# Fitting a nanobody to an acidic helical face of VapC

A protein surface that mixes nonpolar side chains with carboxylates poses a chemical problem: a binder must cover the former without leaving the latter stripped of water and unpaired. The largely helical site considered here, on the ribonuclease VapC from Halobacteria, is such a surface.

Target sequence: MKVFVDTNVFIASITEEPARGEIATELLNENYEFCTSILNLMEIRSVLTKKKRVEQEQVENILTDIYGRVDIYAPEISDQISAYSLQEDTLLYTLDCVLLALAEDVDATMVTFDGELLEHGAIEPAELIE

Starting nanobody (VHH): EVQLVESGGGLVQAGGFLRLSCELRGSISIFSYVAWFRQAPGKEREFVAGMYGTTHYAEFVKGRFTISRDNAKSTVYLQMSSLKPEDTAIYFCARQVVPTGLGVAEEYDYWGRGTQVTVSS

Co-folded model of the target and the binder:
């Protein structure tokens, strides 16, 4: 099973968030085929540097480790077209729609804590460890 | 229930070798920074070495110690060589989840019980 990991799952694990952190870490230690997007890596960098104020060297080490553990995809033009159609039918932000389209394109199930994404085909991390 | 368990300490003559192990037990983030500190009698704990991807060493190490990590065994090692009597101390492993102060003991939230290293002349 291929699993597309959303940004908030990585952040919950990295920062050991109360309640969510243990679940996220347990998921990431499972034997799934994990993937994410280059856009998710950009978001992780932004959150760690700007909101958590992690030292830049350590941010680079974390991103390098993720790159070595999961497949990284970049959206294609077809994903953007699909995202536009999805955005017209939902209240999702454009970026979320692109990520959902990308996950579908690579035959991955998106895993996230985001309630809006969960309403549109994503699943919670707990569903993959229990 | 995070637990850090050190082993590998002992008595060794000057110039000798030891390999310390720190086993990480429980639900610990795979992104944790793990470090070794040491404390000689009557002194404060001081940073020895630490790593997450990139390795860091205190100046007094001067290439004599090597830190490494085996993720499959959830274990961090400190390979010590060219040991000196001044290396005699209790060695502790410690972890911080998001590294913000690598040599700052107060930034580490989990500590092992320590393992004694004694280097005789």
């Amino acid at each position: 099973m291929k699993v597309f990991v959303d940004t908030n799952v990585f952040i919950a694990s990295i920062t050991e968030e109360p309640a969510r952190g243990e679940i996220a870490t347990e998921l990431l230690n499972e034997n799934y085929e994990f993937c994410t997007s280059i856009l998710n890596l950009m978001e992780i960098r932004s959150v760690l540097t700007k909101k958590k104020r992690v030292e830049q060297e350590q941010v680079e080490n974390i991103l390098t480790d993720i790159y070595g553990r999961v497949d990284i995809y970049a959206p294609e033009i077809s994903d953007q077209i699909s995202a536009y159609s999805l955005q017209e039918d939902t209240l999702l932000y454009t970026l979320d729609c692109v990520l959902l389209a990308l996950a579908e394109d690579v035959d991955a199930t998106m895993v996230t804590f985001d309630g809006e994404l969960l309403e549109h085909g994503a699943i919670e991390p707990a569903e993959l460890i229990e | 229930e995070v637990q850090l368990v050190e082993s590998g300490g002992g008595l060794v003559q000057a110039g000798g070798f030891l390999r310390l192990s720190c086993e990480l037990r429980g639900s610990i983030s795979i992104f944790s920074y793990v470090a070794w500190f040491r404390q000689a009698p009557g002194k404060e704990r001081e940073f020895v070495a630490g790593m997450y991807g990139t390795t860091h060493y205190a100046e007094f190490v001067k290439g004599r110690f090597t830190i490494s990590r085996d993720n499959a065994k959830s274990t961090v090692y400190l390979q010590m060589s060219s040991l000196k009597p001044e290396d005699t101390a209790i060695y502790f492993c410690a972890r911080q989840v998001v590294p913000t102060g690598l040599g700052v003991a107060e930034e580490y939230d989990y500590w092992g019980r320590g393992t004694q290293v004694t280097v005789s002349s």

Residues are numbered sequentially along each chain, not by an antibody scheme. Initially, binder Phe31 in CDR1 lay against target Ser13, Ile14, Ile62 and Ile66, CDR2 followed the target helix from Glu57 to Asp65, and Arg95 in CDR3 paired with target Glu16.

Each mutant was built from, and compared with, the best design so far, called the template. All structures and effects were computed, and none was measured experimentally.

## V98P/L102F

This pair of CDR3 replacements was predicted to be beneficial, and the mutant became the template. Like the valine before it, Pro98 rested against target Thr15 and Val54. Phe102 only grazed target Glu55, and binder Val97 lost contact with target Thr15. These contacts did not explain the gain, although proline may have helped by restricting the loop's conformation.

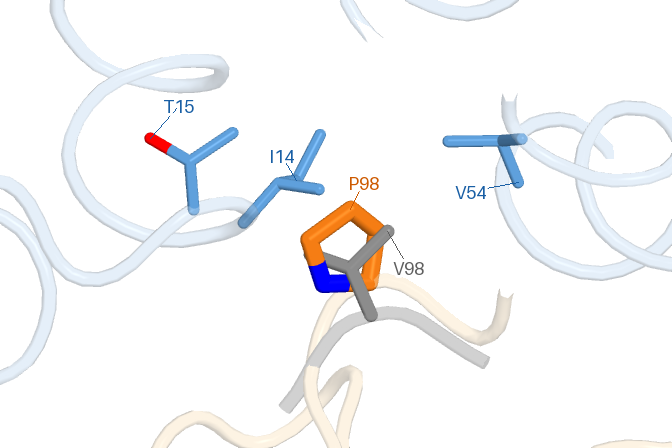
V98P is shown with the old side chain in gray, the new one in orange, and target Ile14, Thr15 and Val54 in blue. The close-ups each come from a single predicted structure, whose polar contacts are dashed; a bond that most other predictions lack is treated as absent in the text.

## S27N/I30H

Predicted binding was stronger, and both CDR1 replacements were kept. Ser27 had simply touched target Glu22, whereas Asn27 hydrogen-bonded to that residue's backbone and to target Asn29 while lying against Thr25 and Glu26. His30 preserved isoleucine's contact with target Arg69 and also bonded to Asn29. Polar side chains with sufficient reach probably suited this hydrophilic helix, though their contributions were not separated.

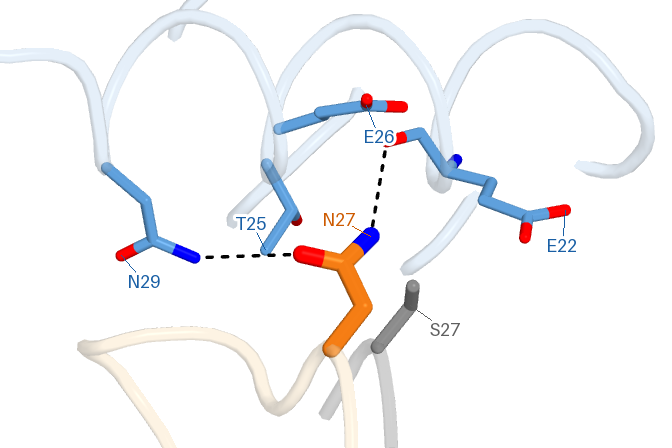
S27N is shown beside target Glu22, Thr25, Glu26 and Asn29.

## T54S/P98L

The combination was predicted to be deleterious, so the template stood. Ser54 retained threonine's hydrogen bonds to target Glu57 and Asn61, and Leu98 reached target Ile14 as well as Thr15 and Val54. However, binder Tyr52 no longer leaned on target Asp65, and binder His56 lost its bond to Glu57. A local gain in contact may have come at the expense of CDR2's fit.

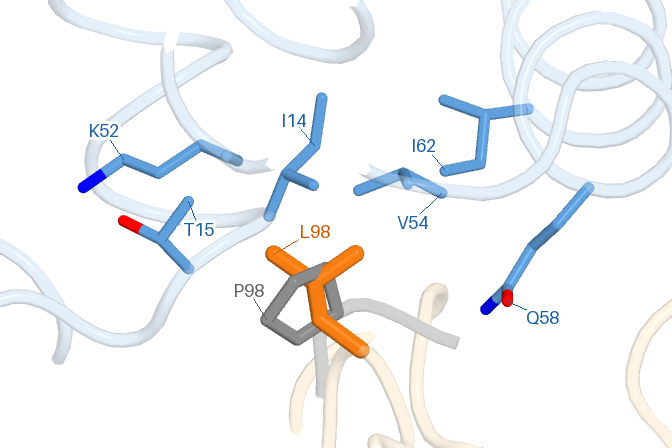
P98L is shown among target residues including Ile14, Thr15 and Val54.

## S29D/R95Y

Predicted binding was far weaker, and the mutant was discarded. In the template, Ser29 bonded to the backbone of target Ser13 and touched Glu16, the salt-bridge partner of binder Arg95. The mutant could not be placed reliably. Removing a positive charge while adding a carboxylate near the same glutamate offered a plausible electrostatic explanation.

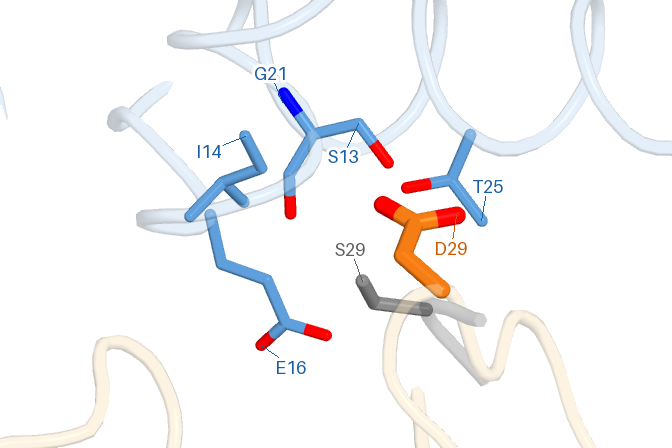
S29D, laid onto the template's pose, is shown near target Ser13, Ile14 and Glu16.

## N27S/H56D

These replacements weakened predicted binding and were not retained. Serine at position 27 lost asparagine's hydrogen bonds and only skimmed the target helix. Asp56 found no stable partner where histidine had bonded to target Glu57, and hydrogen bonds from binder Thr54 and the Tyr52 backbone also disappeared. Repulsion between Asp56 and Glu57 may have loosened CDR2.

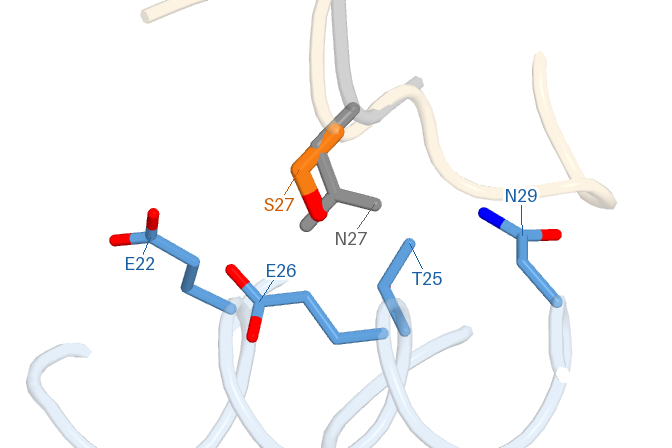
N27S is shown with target Glu22, Thr25, Glu26 and Asn29.

## S29T/Y52F/P99A

The triple replacement was predicted to be beneficial and was carried forward. Phe52 gave up tyrosine's hydrogen bond to target Asp65 but still covered Asn61, Ile62 and Asp65, and now also met Gln58. Ala99 lost proline's contact with target Ile62 and formed a main-chain hydrogen bond with target Glu55, perhaps because alanine has the amide hydrogen that proline lacks. Thr29, much like serine, engaged target Ser13 and Glu16. No one replacement could be given the credit.

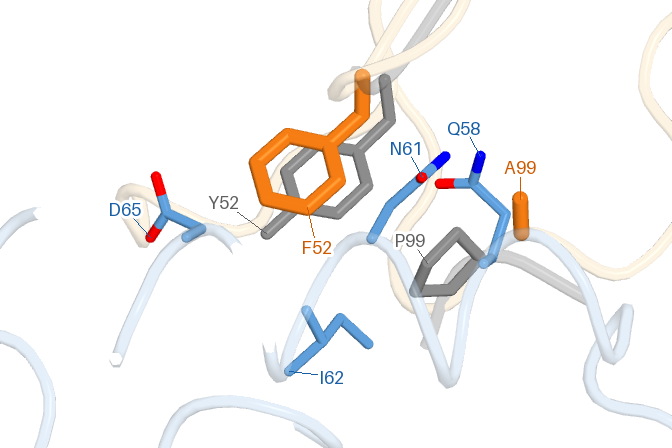
Y52F and P99A are shown with target Gln58, Asn61, Ile62 and Asp65.

## T29S/T100I

Stronger predicted binding made this mutant the new template. Thr100 had contacted target Arg53, and the nonpolar isoleucine extended that contact to Val54. The restored Ser29 made only glancing contacts, but binder Asn27 and His30 recovered hydrogen bonds to target Asn29, and binder Val97 reached target Ile14. Better hydrophobic coverage, a resettled CDR1, or both could have been responsible.

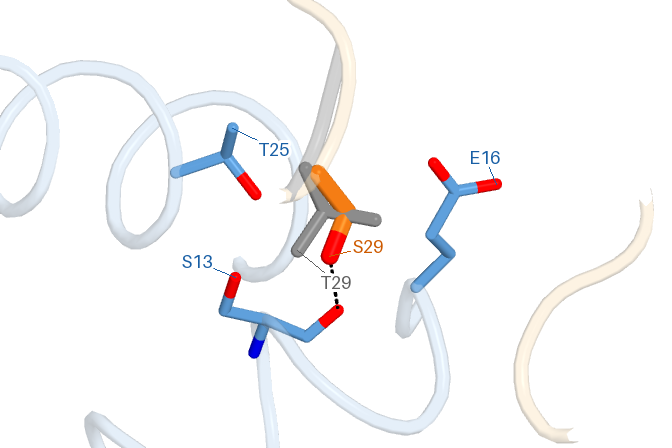
T29S is shown near target Ser13, Glu16 and Thr25.

## S29V/F52S

This pair was predicted to be strongly deleterious and was dropped. No dependable model of the complex emerged. Serine could hardly have covered the surface that Phe52 occupied over target Asn61, Ile62 and Asp65, while Val29 would have put a nonpolar group near target Ser13 and Glu16. Either change might have contributed.

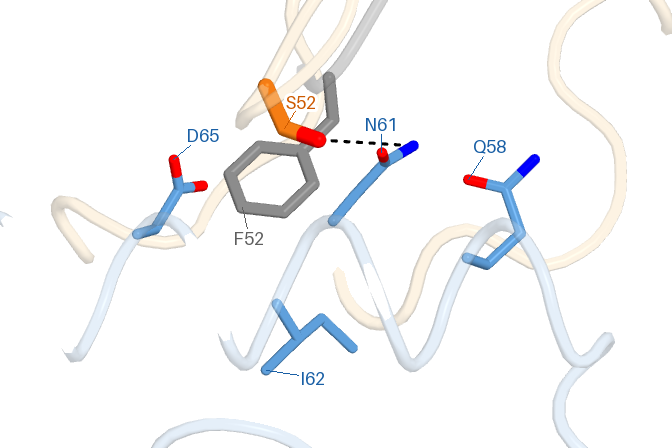
F52S is shown beside target Gln58, Asn61, Ile62 and Asp65.

## N27S/P98V

Restoring these two starting residues made predicted binding much weaker, and the template was kept. Asn27 had bonded to target Glu22 and Asn29, and Pro98 had by now settled against target Ile14 and Val54. The mutant's binding mode was uncertain. Since the starting design had accommodated both serine and valine, their effect may have depended on the intervening replacements.

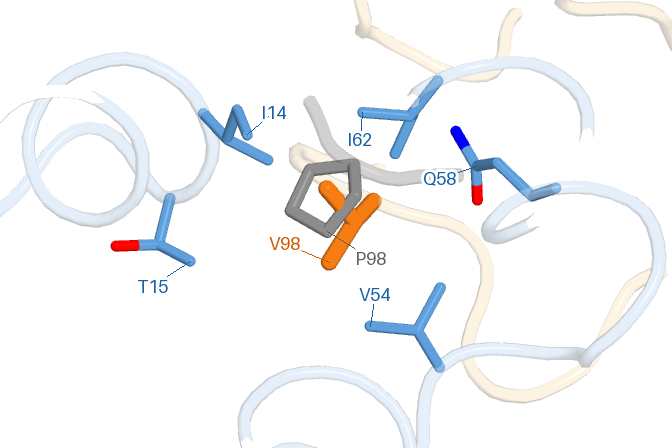
P98V is shown with target Ile14, Thr15, Val54, Gln58 and Ile62.

## F31Q/Y33M

A large loss of predicted binding ruled out this mutant, for which no orientation could be trusted. Phe31 had sat among target Ile14, Ile62 and Ile66, and binder Tyr33 against target Gln58. A polar amide was probably a poor match for that isoleucine cluster, although losing the tyrosine ring may also have mattered.

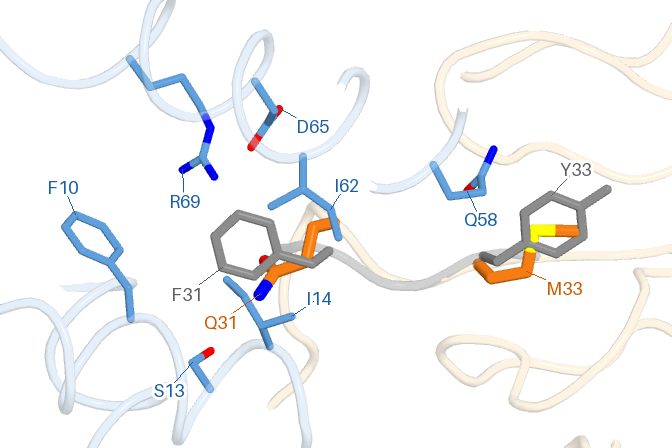
F31Q and Y33M, laid onto the template's pose, are shown with target residues including Phe10, Ile14, Gln58 and Ile62.

## S29G/P98R

The predicted effect was severely deleterious, leaving the template unchanged. Without a credible complex, the cause could only be inferred. Arginine would have brought bulk and charge to the place where Pro98 met target Ile14 and Val54, and glycine in place of the lightly engaged Ser29 may have made CDR1 too flexible.

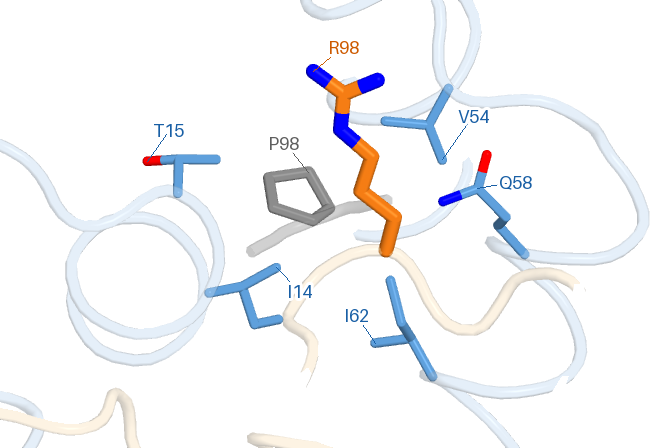
P98R is shown among target Ile14, Thr15, Val54, Gln58 and Ile62.

## R95Y/P98L

Predicted binding fell sharply, and neither replacement was adopted. The new contacts could not be assigned, but tyrosine could not have reproduced Arg95's salt bridge to target Glu16, and leucine removed the proline ring beside target Ile14 and Val54. Both mutants containing R95Y fared very poorly, which suggested a need for the charge without isolating it.

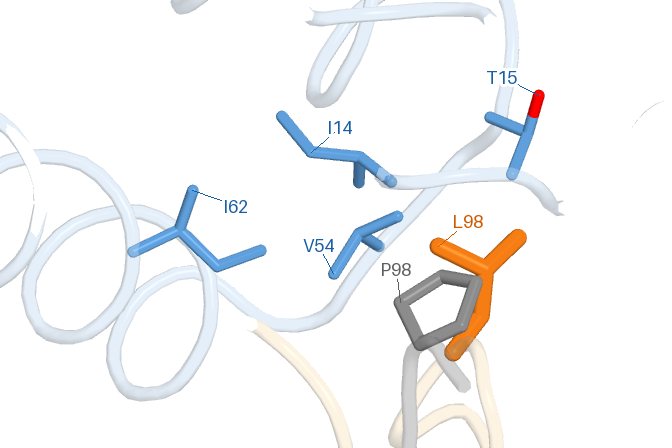
P98L is shown with target Ile14, Thr15, Val54 and Ile62.

## T54R/I100L

This mutant was predicted to bind far more weakly and was set aside. Arg54 formed a salt bridge with target Glu57 but forfeited threonine's hydrogen bonds to Glu57 and Asn61. Leu100 kept contact with target Val54 and lost Arg53, while binder Asn27 lost its bond to target Asn29. The new ion pair apparently could not offset these losses.

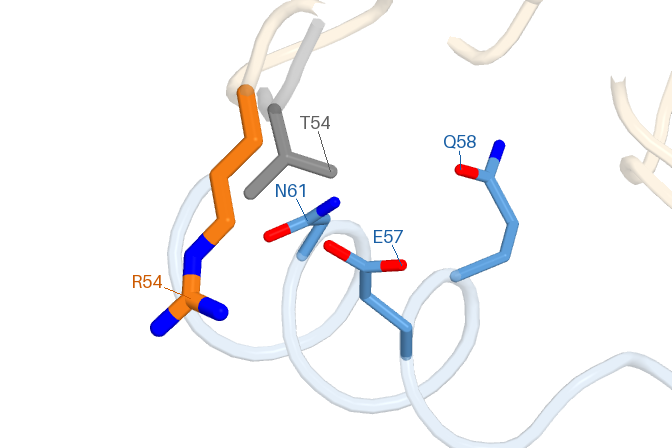
T54R is shown beside target Glu57, Gln58 and Asn61.

## F102N/E107D

Together these replacements were predicted to be highly deleterious, and the template remained. Phe102 had rested on target Gln58 and Glu107 had paired with target Arg53, but neither new residue held a lasting contact. Aspartate, one methylene shorter, may have been unable to reach the arginine. Binder Val97 and Pro98 also left target Ile14, suggesting a wider shift of CDR3.

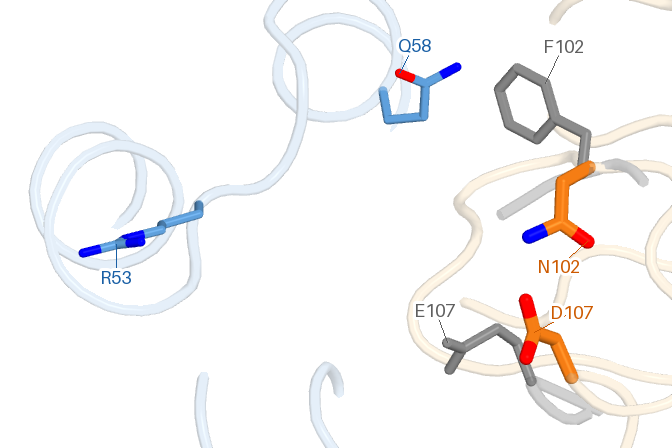
F102N and E107D are shown with target Arg53 and Gln58.

## F31W/R95K

Predicted binding was weaker, so this pair was not kept. Lys95 preserved the salt bridge to target Glu16. Trp31 retained phenylalanine's isoleucine contacts, added target Phe10, Ser13 and Leu28, and hydrogen-bonded to Asp65. Meanwhile, binder Phe52 lost target Asp65, and binder Val97 and Pro98 lost target Ile14. The larger ring may have displaced its neighbours, though an effect of lysine could not be excluded.

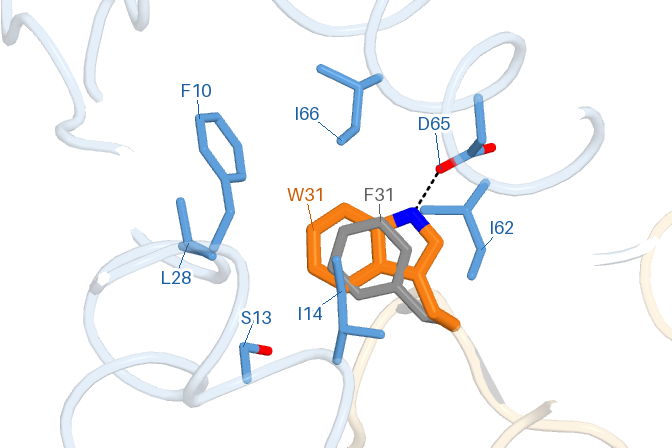
F31W is shown among target Phe10, Ser13, Ile14, Leu28, Ile62, Asp65 and Ile66.

## The resulting design: S27N/I30H/Y52F/V98P/P99A/T100I/L102F

The best design overall was the template established by T29S/T100I. Its predicted binding was far stronger than that of the starting nanobody, and its interface was modelled with moderate confidence.

Final sequence: EVQLVESGGGLVQAGGFLRLSCELRGNISHFSYVAWFRQAPGKEREFVAGMFGTTHYAEFVKGRFTISRDNAKSTVYLQMSSLKPEDTAIYFCARQVPAIGFGVAEEYDYWGRGTQVTVSS

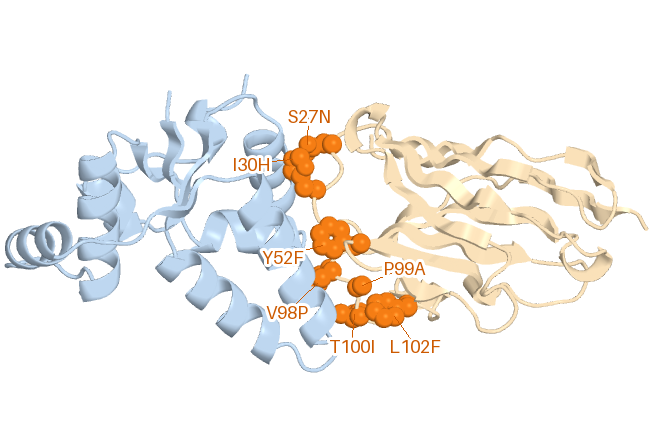
The final complex is shown with the target in pale blue, the binder in pale orange, and side chains that differ from the start as orange spheres.

## What this target wants from a binder

The predictions favored a nonpolar centre: binder Phe31 against target Ile14, Ile62 and Ile66, an aromatic ring at binder position 52 over the Asn61–Asp65 stretch, and Pro98 and Ile100 beside target Val54. Binder Tyr33, Ala99 and Phe102 covered target Gln58.

Around this centre, they favored polar partners of suitable length. Binder Asn27 and His30 hydrogen-bonded to target Asn29, and binder Thr54 and His56 to target Glu57. Salt bridges joined binder Arg95 to target Glu16 and binder Glu107 to target Arg53.

They disfavored mutants with polar residues at binder position 31 or 52, carboxylates at 29 or 56 near target glutamates, no positive charge at 95, shorter side chains at 27 or 107, or bulkier ones at 31, 54 or 98. Because replacements always came in groups, each of these preferences remained an inference.